Interviewer: The target is a bacterial Activator of Hsp90 ATPase homologue 1/2-like C-terminal domain-containing protein: MTANVMVVVERQFDFPRQEVFRAWTDPQQLKRWRGSPGWHVEDETVGGDLKLGGRHTHVKIRDNDPTTRVVTDGVYSEYFEPDVFVSRERITGDPGIDPNVPLELRVEFTKYGREGKGTLVRIIQGPYDPDVAGWHGEGWEKELTRLQNFLAGTGEYANGGRA

The starting nanobody, numbered sequentially like the target, is: QVQLVETGGGLVQAGGSLRLSCVASGGTSNIYEIGWFRQAPGKERDFVAGIEWNTGVQYYQDSVKGRFTISRDNAKNTVYLQMNSLKPEDTAVYYCKALVYDENNPKVLILVWGRGTLVTVSS

In silico complex, binder last:
């Protein structure tokens, strides 16, 4: 079986494309929101060179078990701010992901809403076997909810939370 | 299901031009996006140019901007790469890549690569 399925997840944000793009690509912002509930980004592990060919990294750790670590190392293979970036990534420490098989993360930022002031984010990520693609999509939905709360300053980010 | 075939490669002198074609077949009404990549010997596959289907926006690697033009002919299911002012460093195998809608699952796209076409630019 050849892994050739790209998971697609979409979310609308009431924020401009430049702001949403940088929330994703700026390591100082990414570290505040990446990860599903129960996880956070280890502060000292973030880095990124925000350009075509730039390398970037972050490490997710479980809130209650810092020995459970998921490392993402990536290189931007396309970087067209604020429209789209593509990252070729190696993910280590996720039992559902083979670190020797590169993954591609494509994130598109399309103008949305009145006067184009909002953003439609489309995540396209893989390739995966068809059997596992759905649960990776569910993981992205959780992360996008966290991104929404981060941008809005709501939920766990209310009153400067998760600073 | 979708298959991509690149043509138009060959040997050309520096300063010359070539036009590459990527012909898509097999369920082509479902193409989300097509782009061009290239791979020189011993190097990783690099992005060259792409076109966003829903906006028509074209993207170019800085090293090819102004020299290469991506275009498409939807009636022929073909994407072109017009390469002008070719340099020896443009020598590579050129690949087209597609993302294609899966008719049975709207939450996925299918990744397809072509087999590539060799471009050699002599000095």
């Amino acid at each position: 079986m050849t892994a050739n399925v790209m998971v697609v997840v979409e979310r609308q944000f009431d924020f401009p494309r430049q702001e949403v793009f940088r929330a994703w690509t700026d390591p100082q912002q990414l570290k505040r929101w990446r990860g599903s509930p129960g996880w956070h980004v280890e502060d000292e592990t973030v880095g990124g060179d925000l350009k075509l060919g730039g390398r970037h990294t972050h490490v997710k750790i479980r809130d209650n078990d810092p020995t459970t670590r998921v490392v993402t190392d990536g290189v931007y293979s396309e970087y067209f701010e604020p429209d789209v970036f593509v990252s070729r990534e190696r993910i280590t420490g996720d039992p559902g992901i083979d670190p020797n098989v590169p993954l591609e993360l494509r994130v598109e930022f399309t103008k949305y809403g009145r006067e184009g002031k909002g953003t439609l984010v489309r995540i396209i990520q893989g390739p995966y076997d068809p059997d596992v693609a759905g649960w990776h999509g569910e993981g992205w939905e959780k992360e996008l909810t966290r991104l929404q709360n981060f941008l809005a300053g709501t939920g766990e980010y209310a009153n400067g939370g998760r600073a | 299901q979708v298959q991509l075939v690149e043509t138009g490669g060959g040997l050309v002198q520096a300063g010359g031009s070539l036009r590459l074609s990527c012909v898509a077949s097999g369920g082509t009404s479902n193409i989300y996006e097509i782009g061009w990549f290239r791979q020189a010997p011993g190097k990783e596959r690099d992005f060259v140019a792409g076109i966003e289907w829903n906006t028509g926006v074209q993207y170019y690697q800085d090293s090819v901007k102004g020299r290469f033009t991506i275009s498409r002919d939807n009636a022929k299911n073909t994407v072109y790469l017009q390469m002008n002012s070719l340099k020896p460093e443009d020598t590579a195998v050129y690949y087209c890549k597609a993302l294609v809608y899966d008719e049975n699952n709207p939450k996925v796209l299918i990744l397809v690569w072509g087999r590539g076409t060799l471009v050699t630019v002599s000095s």

Designer: All structures and binding effects here are computed, not measured.

Interviewer: What happens when the nanobody takes V57R, Y101W and V108L?

Designer: This candidate is expected to be a stronger binder and becomes the parent sequence. Neither V57 in CDR2 nor Y101 in CDR3 had steady target contact. R57 now forms a salt bridge with target D83, though near the like-charged R17, and W101 lays its broad ring against target V8 and R122. CDR3 position 108 shifts from target V5 to V7. The added contacts plausibly help, but no mutation can be credited alone.

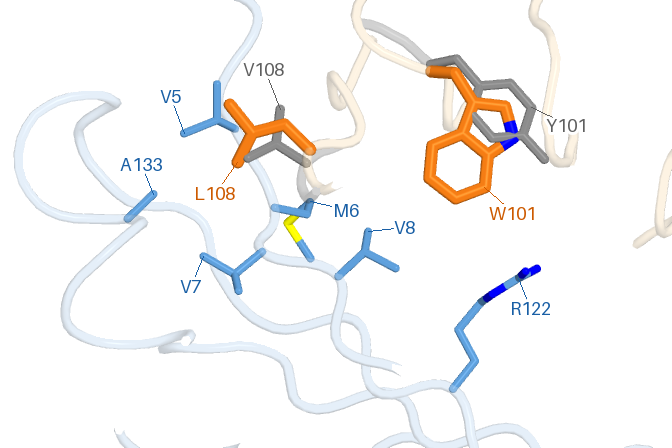
V108L and Y101W near target V5, V7, V8 and R122, with old side chains gray, new ones orange and target residues blue. Each close-up shows one of several predicted models, with close polar atoms joined by dashes; the text goes by what most predictions agree on, which may be fewer bonds.

Interviewer: And Y32L with I110T?

Designer: That is far inferior by the score, with no reliable pose. In the parent, Y32 of CDR1 hydrogen-bonds to target E108 and R122 and packs against both and I124. Leucine lacks its ring and hydroxyl. I110 in CDR3 only grazes target N4 and V5, so I suspect the tyrosine's loss more.

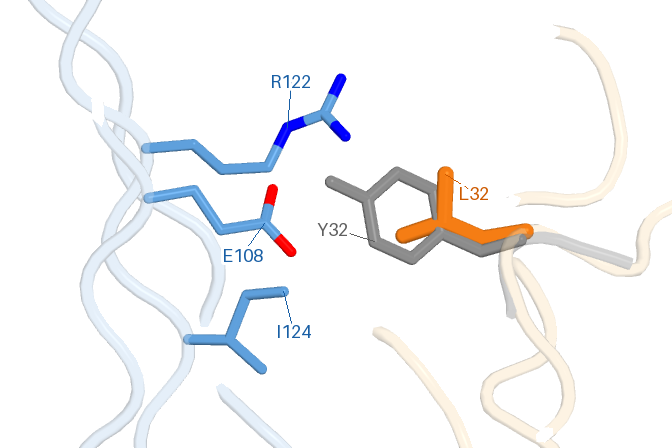
Y32L beside target E108, R122 and I124.

Interviewer: What about K107G and L111E in CDR3?

Designer: I expect a much weaker binder, and its placement is uncertain. The parent's K107 and L111 pair their backbones with target V8 and N4, like one strand joining another. Glycine may loosen that pairing, while glutamate brings charge where leucine covers the hydrophobic target M6.

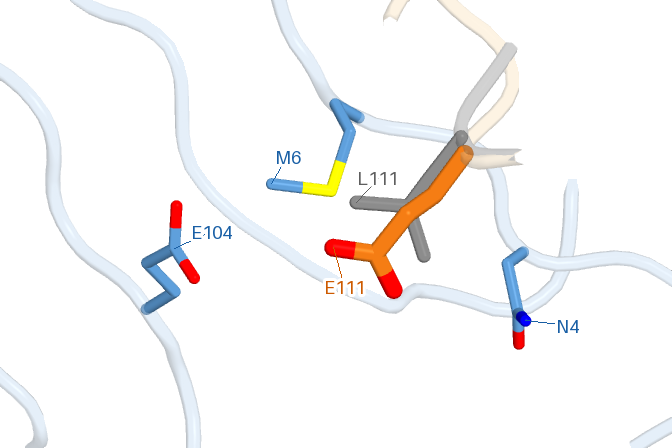
L111E with target N4, M6 and E104.

Interviewer: How does L109S fare alone?

Designer: By the score it is far inferior, and no dependable pose emerges. L109 bonds through its backbone to target M6 and rests its side chain on V8 and I124. Small, polar serine probably cannot cover that hydrophobic patch.

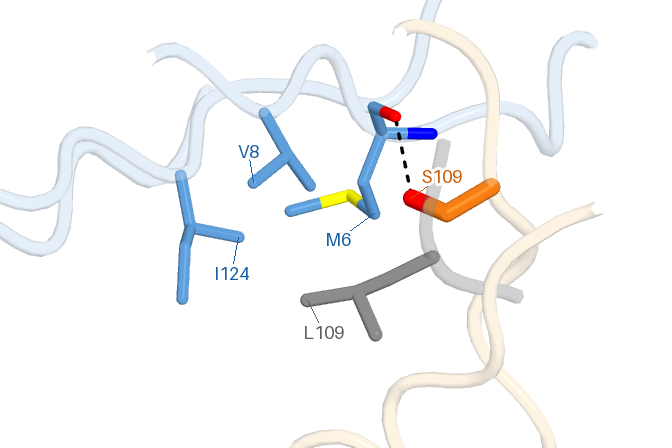
L109S facing target M6, V8 and I124.

Interviewer: Suppose we combine Y32F and L111H?

Designer: A much weaker binder is expected, without a trustworthy pose. Phenylalanine keeps the ring but loses the hydroxyl available to target E108 and R122. Histidine puts a more polar group where leucine meets target M6. Either could be responsible.

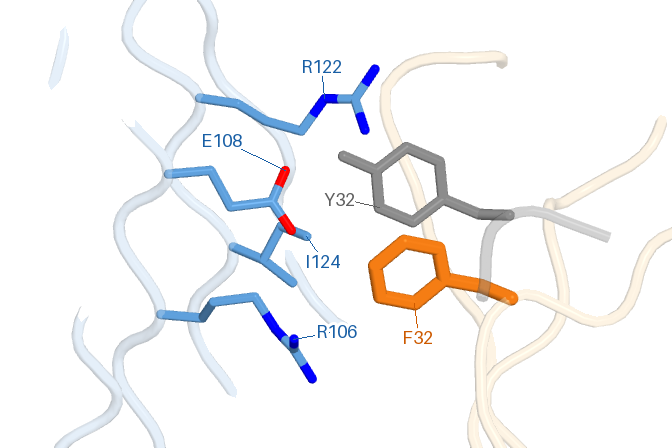
Y32F among target R106, E108, R122 and I124.

Interviewer: Take R57Y, L99W and L111M together.

Designer: They are far inferior by the score and leave the pose unresolved. Tyrosine cannot form R57's salt bridge to target D83. L99 in CDR3 only brushes target M6 and I124, yet tryptophan might crowd that space. Methionine stays hydrophobic at 111 but changes its shape.

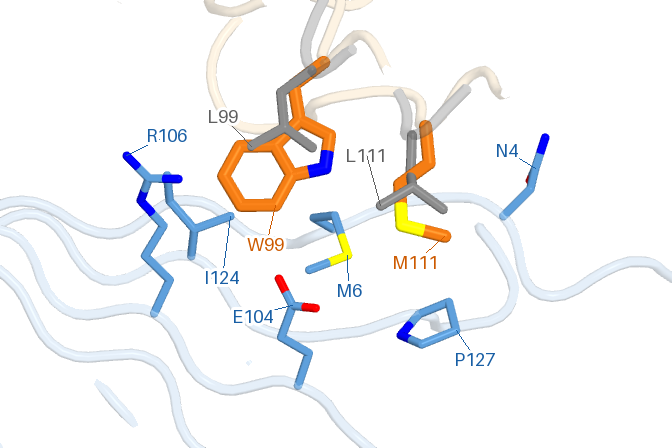
L111M and L99W near target N4, M6 and I124.

Interviewer: What do L108P, I110V and L111Y do?

Designer: This candidate is expected to bind much more weakly, and has no convincing pose. L108 packs against target V7, within the CDR3 stretch that pairs with the target's strand. Proline restricts the backbone and could distort that stretch, although the lightly contacting position 110 and the bulkier 111 may contribute.

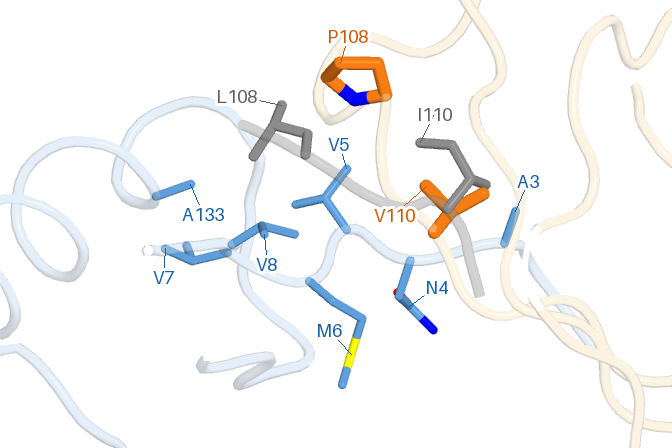
L108P and I110V, overlaid on the parent's pose, along target N4 to V8.

Interviewer: And Y59E, K107Y and L111Y?

Designer: The score rates them far inferior, with no settled pose. Y59 in CDR2 lies against target F80, D83 and V84. Glutamate would lose the ring and bring negative charge near D83. The added tyrosines might also disturb CDR3's pairing.

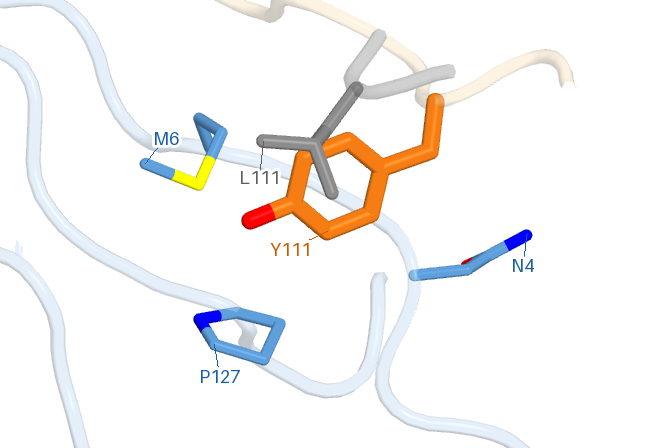
L111Y near target N4, M6 and P127.

Interviewer: How about L109I with I110P?

Designer: It is expected to be a far weaker binder. I109 keeps the backbone bond to target M6, but packs on M6 and V8 instead of V8 and I124. P110 only grazes target N4, and binder Y32 loses target R122. Binder Y59 and L99 pick up packing, apparently without compensating. Branching or proline may shift the loop unfavorably.

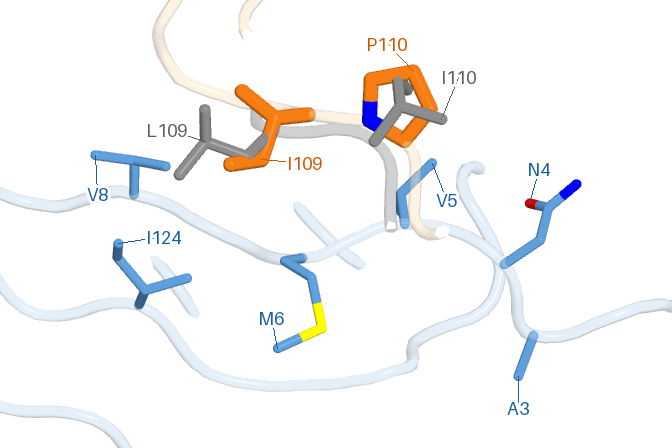
L109I and I110P along target N4, V5, M6, V8 and I124.

Interviewer: What follows from L108I and L109A?

Designer: The candidate is inferior by the score. Position 108 moves from target V7 to V5. A109 retains the backbone bond to target M6 but no longer reaches V8 or I124, suggesting that backbone pairing cannot replace side-chain coverage.

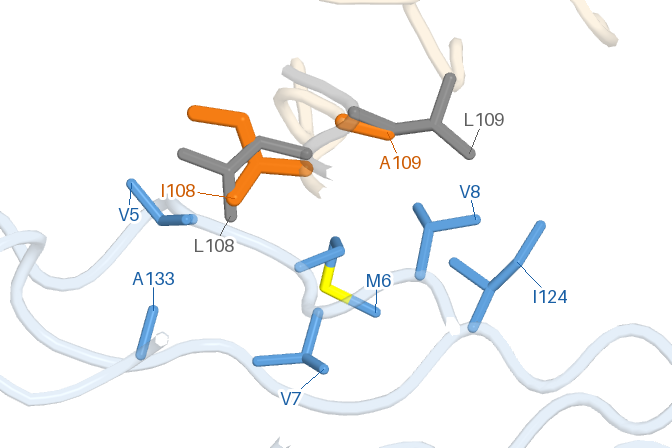
L109A and L108I near target V5, V7, V8 and I124.

Interviewer: And Y59R by itself?

Designer: We expect a stronger binder, so it becomes the parent sequence. Arginine gives up tyrosine's packing on target D83 and V84, keeps F80, and forms a salt bridge with E78. That attraction seems to outweigh the nearby positive charge of target R106.

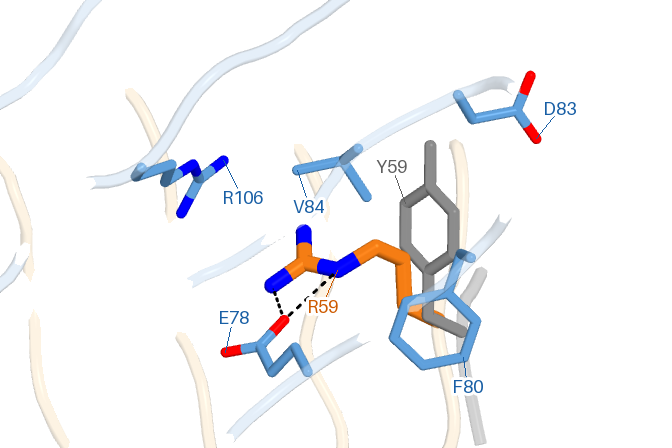
Y59R among target E78, F80, D83, V84 and R106.

Interviewer: What does adding E33Y and L109M do?

Designer: The result is superior by the score, and both mutations carry forward. E33 in CDR1 formed a salt bridge with target R106 but sat near the acidic E108. Neutral Y33 removes that like-charge pairing, packs against R106 and hydrogen-bonds to target E78. Binder R59 switches its salt bridge from E78 to D83, leaving R106's vicinity, and binder L99 packs on target I124. M109 preserves leucine's contacts. The larger rearrangement is around position 33, but neither mutation is isolated.

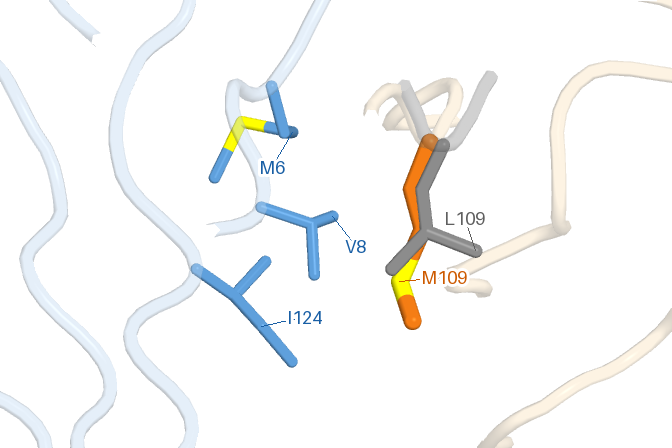
L109M against target M6, V8 and I124.

Interviewer: What about W101I and L111I?

Designer: That is expected to be a weaker binder. Isoleucine at 101 loses tryptophan's packing on target V8 and R122. I111 still touches target M6, but loses P127 and the backbone bond to N4. Binder L99 also leaves target I124. A salt bridge from binder E44 to target R88 apparently cannot compensate.

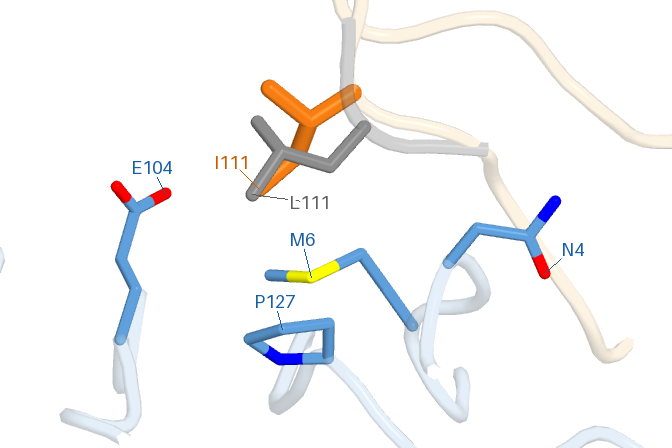
L111I with target N4, M6 and P127.

Interviewer: And K107V with M109Y?

Designer: By the score, far inferior. Both backbone bonds survive, and Y109 even adds packing on target M6 and a hydrogen bond to R122. However, binder W101 loses target V8 and R122, and binder R59 stops packing on D83. The tyrosine may displace tryptophan from their shared patch, though valine's role is unknown.

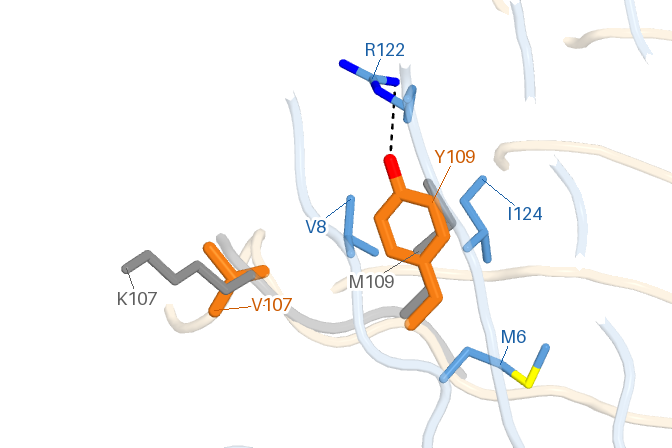
M109Y and K107V around target M6, V8, R122 and I124.

Interviewer: How do Y33R and L111Y fare?

Designer: A much weaker binder is expected. R33 still packs against target R106, but brings like charges together and loses the hydrogen bond to E78. Binder R59 also leaves target V84. Y111 retains leucine's contacts, so repulsion at 33 is the likelier explanation.

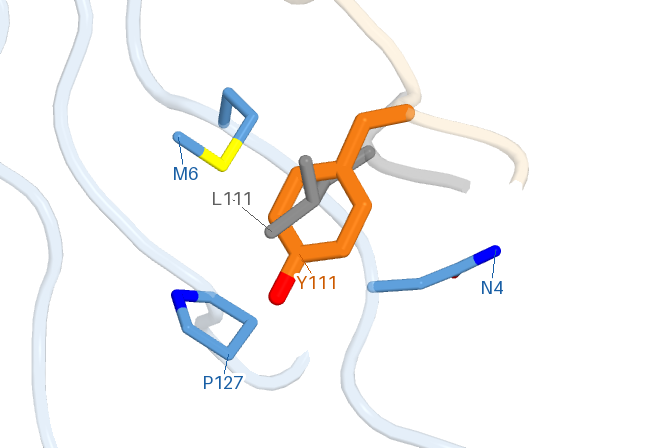
L111Y beside target N4, M6 and P127.

Interviewer: Which design comes out best overall?

Designer: The one carrying E33Y, V57R, Y59R, Y101W, V108L and L109M. It is far superior to the start by the score, with a confidently predicted interface.

Its sequence is: QVQLVETGGGLVQAGGSLRLSCVASGGTSNIYYIGWFRQAPGKERDFVAGIEWNTGRQRYQDSVKGRFTISRDNAKNTVYLQMNSLKPEDTAVYYCKALVWDENNPKLMILVWGRGTLVTVSS

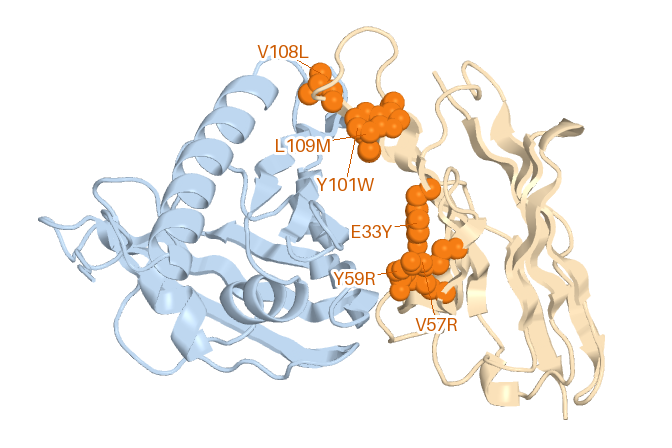
The final complex, with the target pale blue, the binder pale orange and changed side chains as orange spheres.

Interviewer: What does this target want from a binder?

Designer: The predictions favor a CDR3 strand whose positions 107, 109 and 111 pair with target V8, M6 and N4. Its side chains should cover the hydrophobic surface: leucine or methionine at 109 on target V8 and I124, tryptophan at 101 on V8 and R122, and leucines at 99, 108 and 111 on I124, V5 and M6.

They also favor tyrosines at binder 32 and 33 to pack and hydrogen-bond among the target's charged residues, and arginine at 59 near target E78 and D83. Binder F47 rests on target E78 and F80, and K97 pairs with E104, though neither is varied.

They disfavor a small residue at 109 and, less certainly because other mutations accompany them, tyrosine there, proline within the strand, replacing Y32 or L111, negative charge at 59 and positive charge at 33.